A phenylalanine on a strand of the DNA-binding protein HU-beta sits at the heart of this site, offering a binder both an aromatic ring to lean on and a backbone to pair with. The starting binder, an 88-residue miniprotein, lays a strand alongside it and a helix across the neighbouring hydrophobic surface.

Target sequence: MTTKSELVAAIAKDAELSNAAAERALNSALENIKKTVAKGGTITLVGFGSFSSGKRAARTGRNPRTGEAIKIPATKTVKFTAGKGFKDAVNKKK

Starting binder: SDEFTVEVPAPEGGGNSDDAILLLIEMMTYALYVQDRVSKLPEEKREEAKQEGIDEFNKKMNKASPGMQIAQVDSLKDQFEEHIEKIQ

Predicted starting complex, target first:
Amino acid sequence: MTTKSELVAAIAKDAELSNAAAERALNSALENIKKTVAKGGTITLVGFGSFSSGKRAARTGRNPRTGEAIKIPATKTVKFTAGKGFKDAVNKKK
Amino acid sequence: SDEFTVEVPAPEGGGNSDDAILLLIEMMTYALYVQDRVSKLPEEKREEAKQEGIDEFNKKMNKASPGMQIAQVDSLKDQFEEHIEKIQ
């Protein structure tokens, strides 16, 4: 599987950027996706997929060391939905 | 379309948030790969292939998520297994 560092190198090569510039660009894209989803928004990347927000209800979990019940507060979640182009790319390459 | 959900980390988990986005993309990629492979197998071999995909994903999650809470990792494993088991 591709690491973040490997993705940065591929972007740098494909876009003819230094690795530093490619990393800044990738970090900015990721940060903007996080900001959009954190505010309850949706970001759609045509030909790829979309990122949106959700919520998990408050629930009871367990402390893994002691087994004691702990309350887990309601939390925001991030969801990814693959678009047609994403699915086609994955399935066309074995 | 298929979807996976991961919890957005509490405020101090910024680096984990980057990993969560990339991890969601990777999870979807692998789920689609397993689905395609299983659909091309004879019916009698499909359950074994599904289990192999689940096992490999679980192994990967055990290695790749040192910055995630155990509950987040368990939720992702459950979501992946549920998705794979629904493959016809």

All structures and binding effects here are computed, and only experiments could confirm them. Each variant is compared with the parent, the best design up to that point.

## Variant 1: strand and loop

F4I, V6Q and G14Q together are predicted to impair binding. In the parent, these binder positions make backbone hydrogen bonds to target Phe80, Val78 and Lys34, respectively. Such bonds can survive a side-chain swap in principle, but this variant has no reliable pose, so the cause is unresolved.

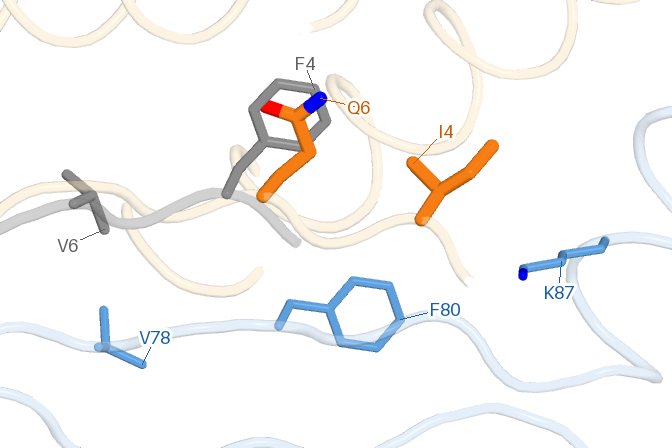
F4I and V6Q overlaid on the parent's pose near target Val78, Phe80 and Lys87, with old side chains gray, new ones orange and target residues blue. The close-ups each come from a single predicted structure, whose polar contacts are dashed; only those that persist from model to model count as bonds in the text.

## Variant 2: along the first helix

With E26Q and T29V, predicted affinity decreases. Binder Glu26 rests against target Met1, and binder Thr29 against target Phe86 and Val90. The mutations remove a charge and a hydroxyl, but the resulting pose is too uncertain to show which matters.

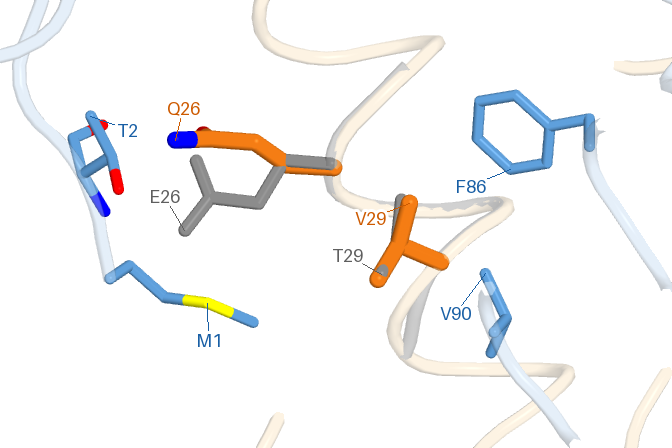
E26Q and T29V overlaid on the parent's pose, with target Met1, Thr2, Phe86 and Val90.

## Variant 3: three hydrophobic replacements

D2M, I21L and K60F leave predicted affinity about the same. Binder Leu21 meets target Leu30, Ile33, Lys34 and Phe51 just as isoleucine does, suggesting that either shape fits. Binder position 2 still only grazes the target, and position 60 keeps its contact with target Met1, although binder Glu26 loses its own.

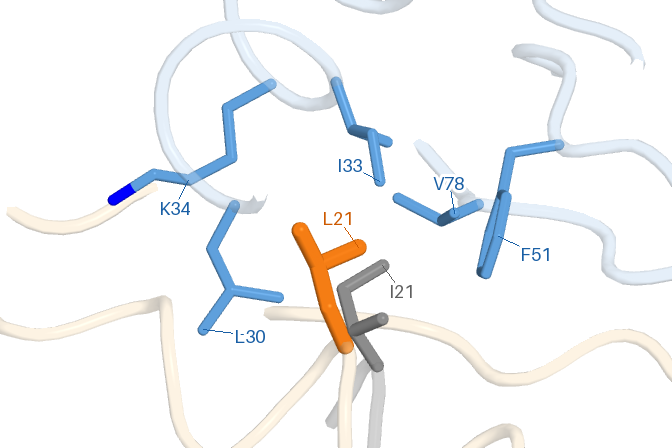
I21L beside target Leu30, Ile33, Lys34, Phe51 and Val78.

## Variant 4: a ring at position 29

T29F gives a predicted loss. An aromatic ring might seem a good partner for target Phe86 and Val90, which the binder's threonine touches, yet no dependable pose emerges. The ring may be too bulky for this spot.

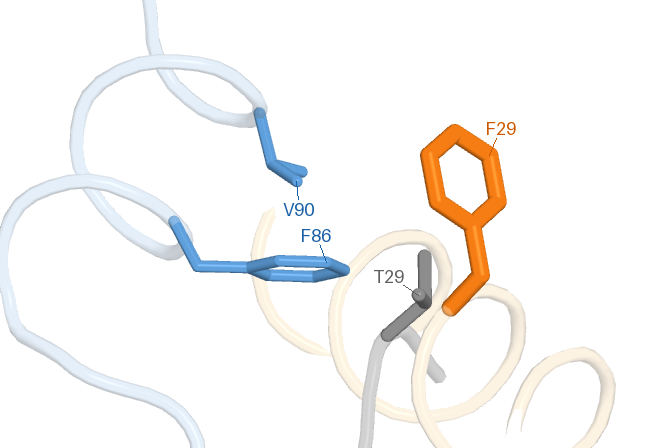
T29F with target Phe86 and Val90.

## Variant 5: strand and helix

The combination of V6S, L22Q and M28L is predicted to diminish binding. In the parent, binder Val6 pairs with target Val78, Leu22 touches target Lys4 and Leu30, and Met28 lies against target Phe80, Ala82 and Phe86. Two nonpolar side chains become polar and a flexible one becomes branched; without a trustworthy pose, their effects cannot be separated.

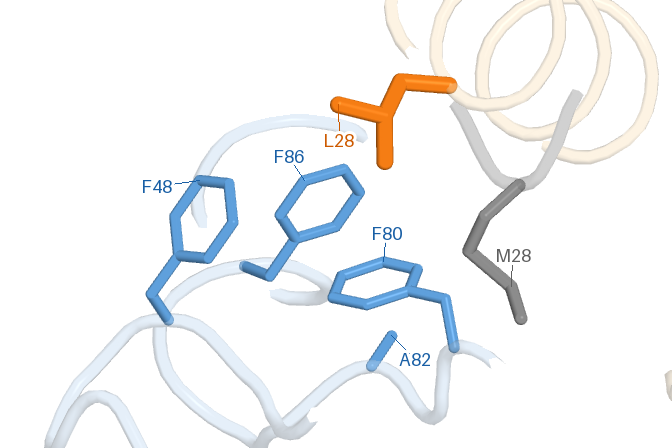
M28L overlaid on the parent's pose, with target Phe48, Phe80, Ala82 and Phe86.

## Variant 6: positions 2, 24 and 36

Predicted affinity decreases with D2E, L24F and D36S. Binder Asp2 is peripheral, Leu24 covers target Val78, Lys79 and Phe80, and Asp36 touches target Asn91. Enlarging the leucine could crowd the target's strand, but the variant cannot be placed with confidence.

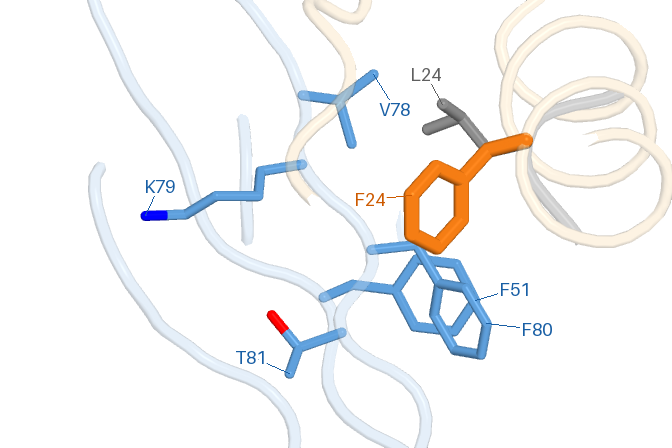
L24F overlaid on the parent's pose, with target Phe51 and Val78 through Thr81.

## Variant 7: the strand and its following loop

V6F and A10L bring a large predicted gain. The binder's strand slides by two residues: Phe6 takes over from Phe4 in pairing with target Phe80, and Val8 now pairs with target Val78. A two-residue shift keeps a strand's alternating side chains facing the same way.

Binder Leu10, unlike the alanine it replaces, engages the target, pairing with the backbone of Lys76 and touching Lys34, Ala38 and Thr77. Binder Glu7 also gains a hydrogen bond to target Thr77, while binder Glu3 loses its salt bridge to target Lys79. The new alignment plausibly explains the gain, and both mutations are carried forward.

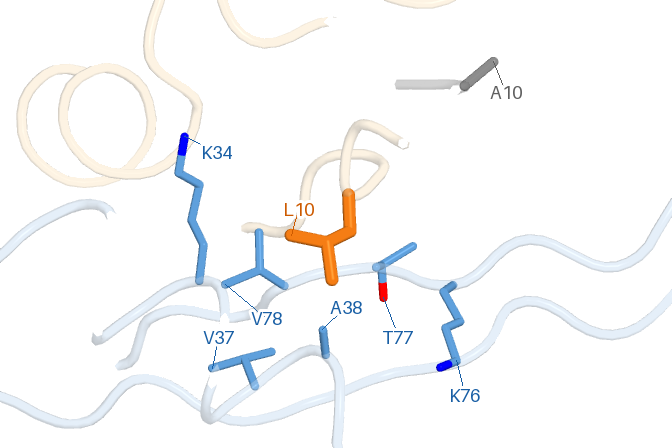
A10L, with the parent overlaid on the variant's pose, near target Lys34, Val37, Ala38 and Lys76 through Val78.

## Variant 8: an isomer at position 22

L22I is predicted to impair binding severely, and leaves no credible pose. Binder Leu22 sits against target Lys4 and Leu30. Isoleucine is similarly hydrophobic but branches closer to the backbone, which may suit this helical position less well.

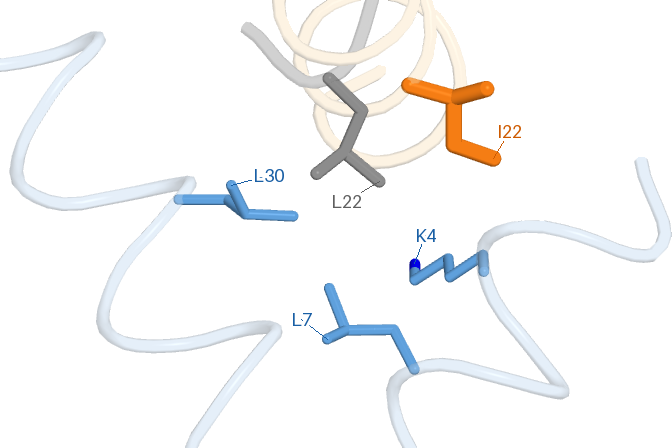
L22I overlaid on the parent's pose, with target Lys4, Leu7 and Leu30.

## Variant 9: trimming position 28

For M28A, the predicted loss is large. Binder Met28 reaches target Phe80, Thr81, Ala82 and Phe86, a span alanine's methyl group cannot cover. The variant's pose is uncertain, but lost hydrophobic filling is a reasonable inference.

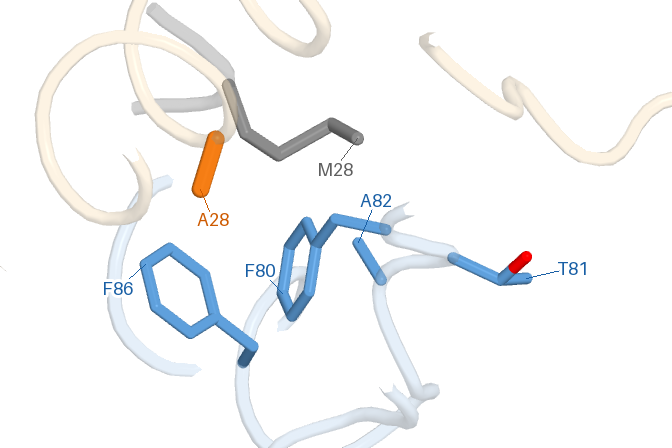
M28A with target Phe80, Thr81, Ala82 and Phe86.

## Variant 10: neighbours on the helix

L24F with I25S is predicted to diminish binding. Binder Phe24 keeps target Val78 and Phe80 and adds Phe51, whereas Ser25 loses Phe51 while retaining target Phe48 and Phe86. A small polar group among aromatic rings is probably unfavorable, though L24F appears in an earlier loss too and may share responsibility.

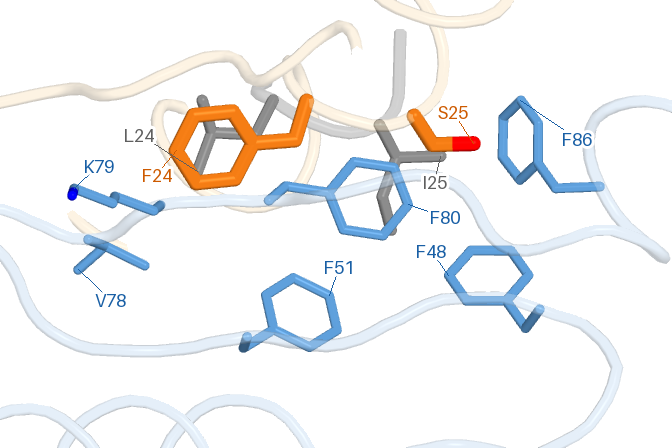
L24F and I25S with target Phe48, Phe51, Val78, Lys79, Phe80 and Phe86.

## Variant 11: loop and helix

With N16I and E26N, predicted affinity increases. Neither original binder residue has a steady target contact in the parent. Ile16 now nestles against target Lys34, Val37, Ala38 and Val78, a largely nonpolar patch, while Asn26 touches target Met1 and hydrogen-bonds to the backbone of Thr2. Binder Phe4 also pairs with target Ala82, extending the sheet. This variant becomes the parent.

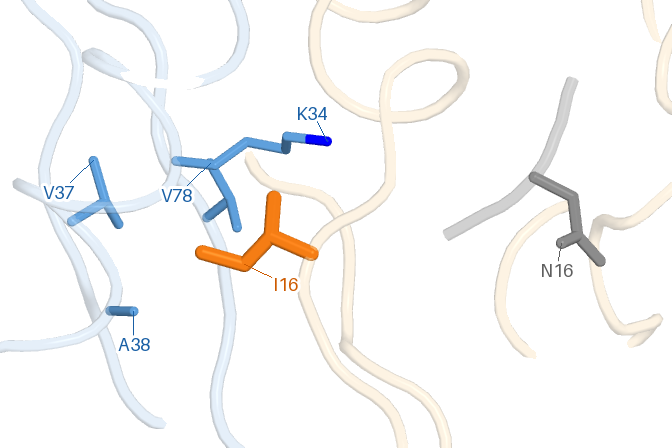
N16I, with the parent overlaid on the variant's pose, near target Lys34, Val37, Ala38 and Val78.

## Variant 12: a charge at position 29

T29E is predicted to improve binding. Binder Thr29 now only brushes target Phe86 and Val90; glutamate lies against Phe86 and forms a salt bridge with target Lys93. Its flexible stem and charged tip seem suited to the rim of a hydrophobic patch. Another salt bridge appears between binder Asp78 and target Arg59, and the mutation is kept.

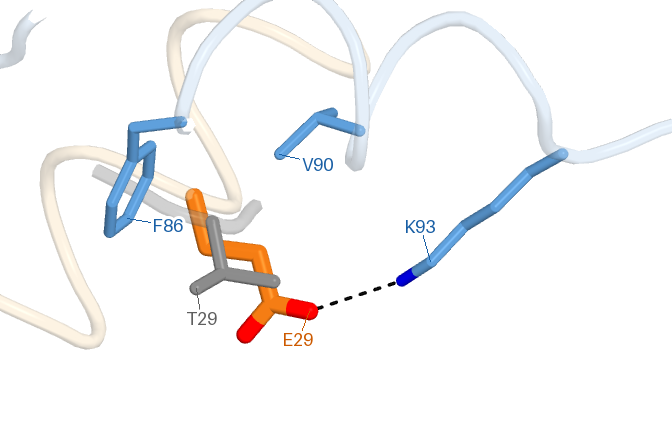
T29E with target Phe86, Val90 and Lys93.

## Variant 13: arginine and proline

E12R and I21P sharply decrease predicted affinity. Binder position 12 has no steady target contact either way. Pro21 keeps target Leu30 and Phe51 and even adds Ile33 and Lys34, but binder Asp18 loses its salt bridge to target Lys4, and binder Leu10 its hydrogen bond to target Thr75. Proline may distort the helix, or the added positive charge may be unwelcome near this basic target.

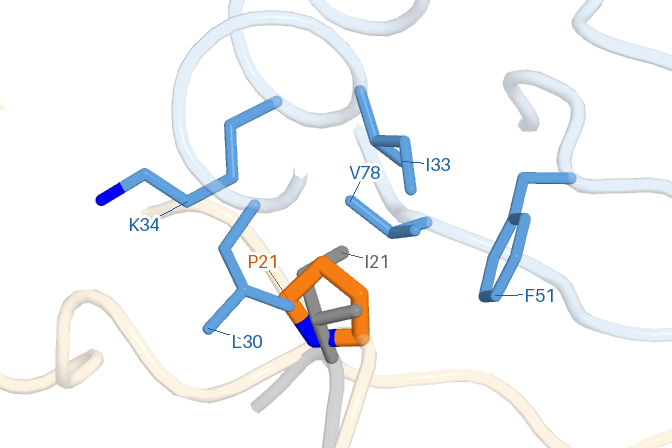
I21P with target Leu30, Ile33, Lys34, Phe51 and Val78.

## Variant 14: moving a negative charge

F4D and E29Q produce a large predicted loss, with no reliable pose. Binder Phe4 pairs with target Ala82, and aspartate is a poor strand former. Glutamine cannot reproduce the salt bridge from binder Glu29 to target Lys93. Either mutation could contribute.

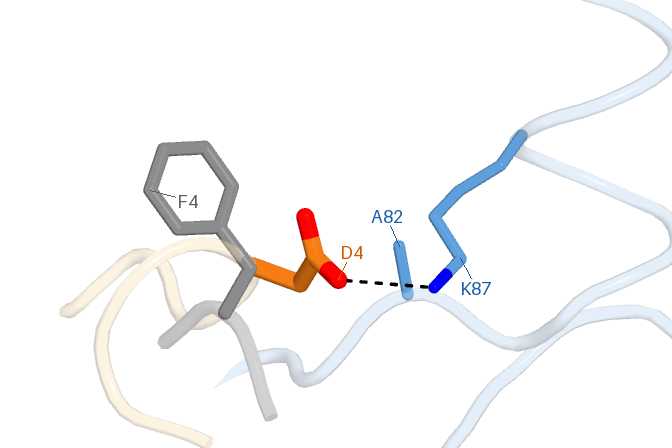
F4D with target Ala82 and Lys87.

## Variant 15: two strand positions

F4V plus V8Y is predicted to diminish binding greatly. These binder positions pair with target Ala82 and Val78, respectively. Tyrosine's ring might crowd the interface, but the pose is too doubtful to tell.

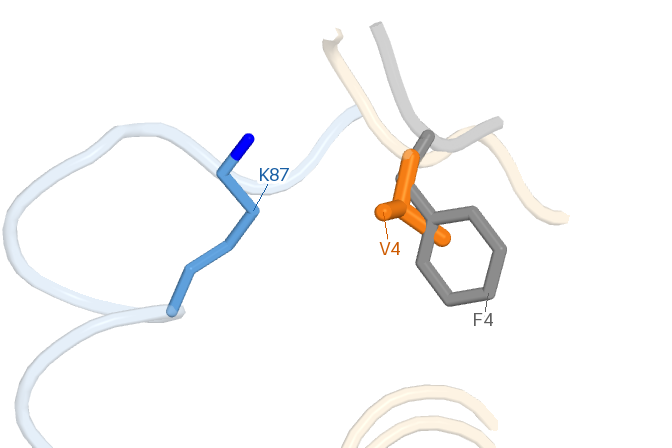
F4V with target Lys87.

## Variant 16: positions 4, 60 and 70

F4V, K60R and I70P are predicted to boost binding. Binder Val4 preserves the pairing with target Ala82, Arg60 still touches target Met1, and position 70 remains without steady target contact. Binder Asp78 loses its salt bridge to target Arg59, so the contacts do not explain the gain. All three mutations pass into the parent. That valine is tolerated here points toward V8Y as the problem in variant 15.

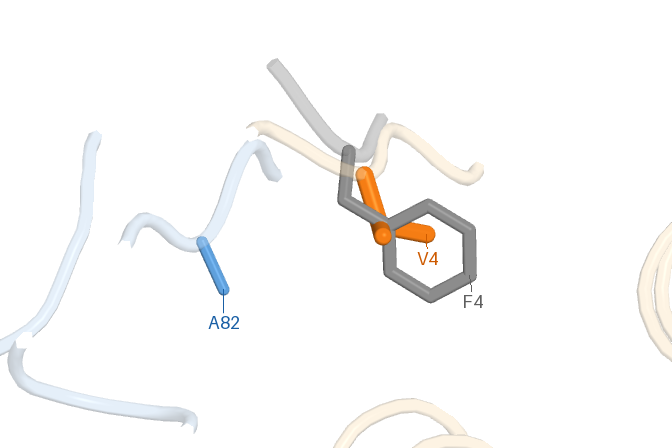
F4V with target Ala82.

## Variant 17: a reversion in the loop

Restoring asparagine with I16N decreases predicted affinity. The contacts of binder Ile16 with target Lys34, Val37, Ala38 and Val78 disappear. Binder Ser17 picks up target Lys34 and binder Pro9 meets target Thr75, apparently without compensating. This single mutation isolates the value of isoleucine, which variant 11 could not.

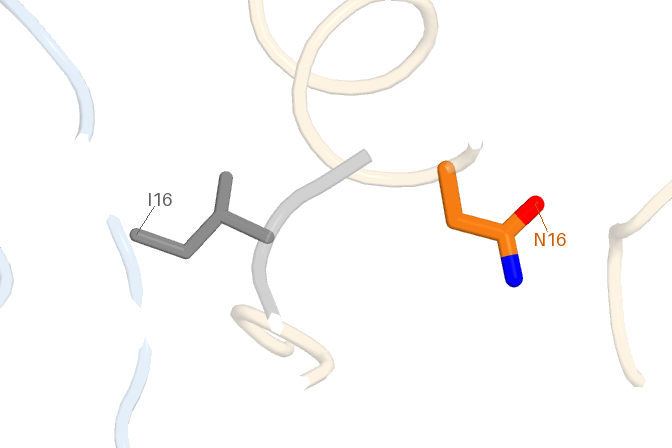
I16N, with the parent overlaid on the variant's pose.

## Variant 18: positions 5, 21 and 29

T5I, I21T and E29Q give a large predicted loss. Binder Ile5 touches target Lys79 and Thr81 but lacks threonine's hydrogen bond to Thr81. Binder Thr21 still meets target Leu30 and Phe51, now with a polar group. At binder position 29, Gln keeps target Phe86 but loses Val90; the Lys93 salt bridge is already absent in this parent. The blame cannot be apportioned.

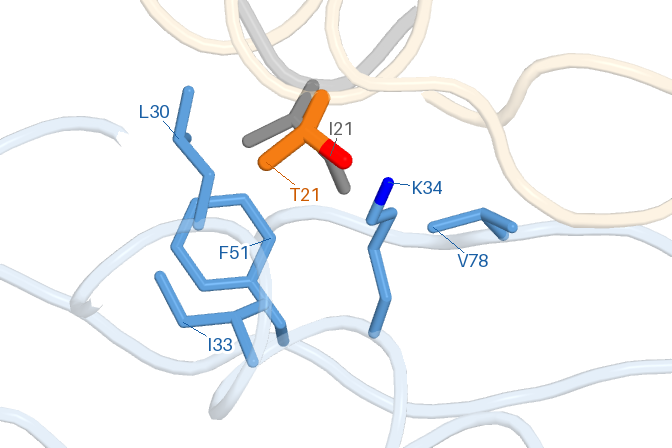
I21T with target Leu30, Ile33, Lys34, Phe51 and Val78.

## Variant 19: strand surface and loop

With E7A, E12W and S17T, predicted affinity is essentially unchanged. Binder Ala7 still touches target Thr77 and Lys79, losing the hydrogen bond to Thr77, which therefore seems dispensable. Binder Trp12 finds no steady partner, and Thr17, like serine, just skims target Lys34. The parent is retained.

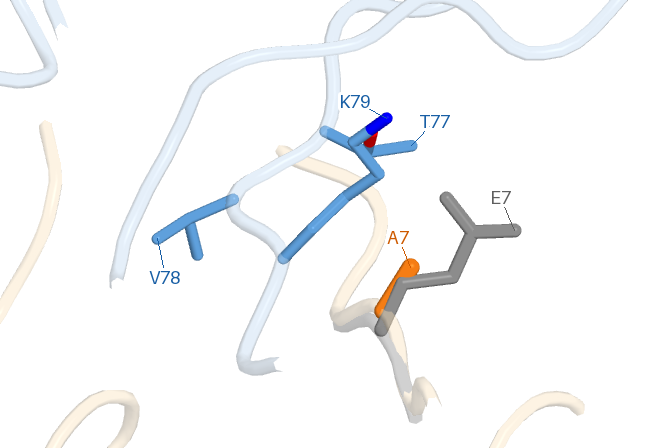
E7A with target Thr77, Val78 and Lys79.

## The resulting design

Variant 16 is the best overall, with a confidently modelled interface and a large predicted gain over the start. It carries F4V, V6F, A10L, N16I, E26N, T29E, K60R and I70P.

Final binder: SDEVTFEVPLPEGGGISDDAILLLINMMEYALYVQDRVSKLPEEKREEAKQEGIDEFNKRMNKASPGMQPAQVDSLKDQFEEHIEKIQ

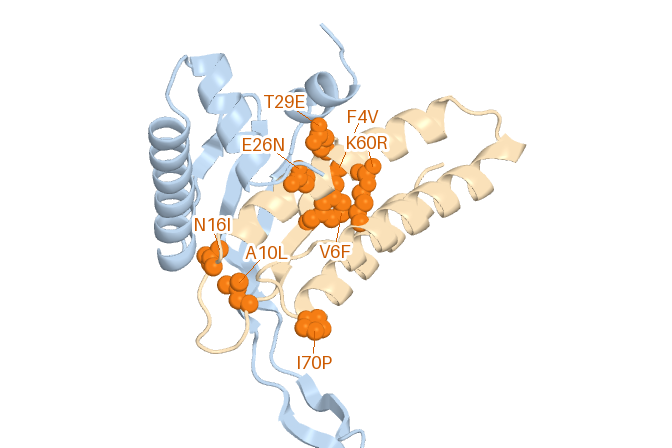
The final complex, with the target pale blue, the binder pale orange and side chains that differ from the start as orange spheres.

## What this target wants

The predictions favor a strand in which binder Val4, Phe6, Val8 and Leu10 pair with target Ala82, Phe80, Val78 and Lys76. They also favor a hydrophobic residue at binder position 16, covering the patch around target Val37.

On the binder's helix, they favor aliphatic side chains: isoleucine or leucine at 21, leucine at 22 and 24, isoleucine at 25 and long, flexible methionine at 28. These cover target Leu30 and the aromatic cluster of Phe48, Phe51, Phe80 and Phe86. Polar residues fit at the rim, where binder Asp18 meets target Lys4 and Lys34, Asn26 bonds to target Thr2, and Glu29 borders target Phe86.

The clearest mutations to avoid in the binder, each predicted to impair binding alone, are isoleucine at 22, alanine at 28, phenylalanine at 29 and asparagine at 16. Proline or polar residues on the helix's hydrophobic face, rings at 8 or 24, and glutamine at 29 are also suspect, though each is tested only alongside other mutations.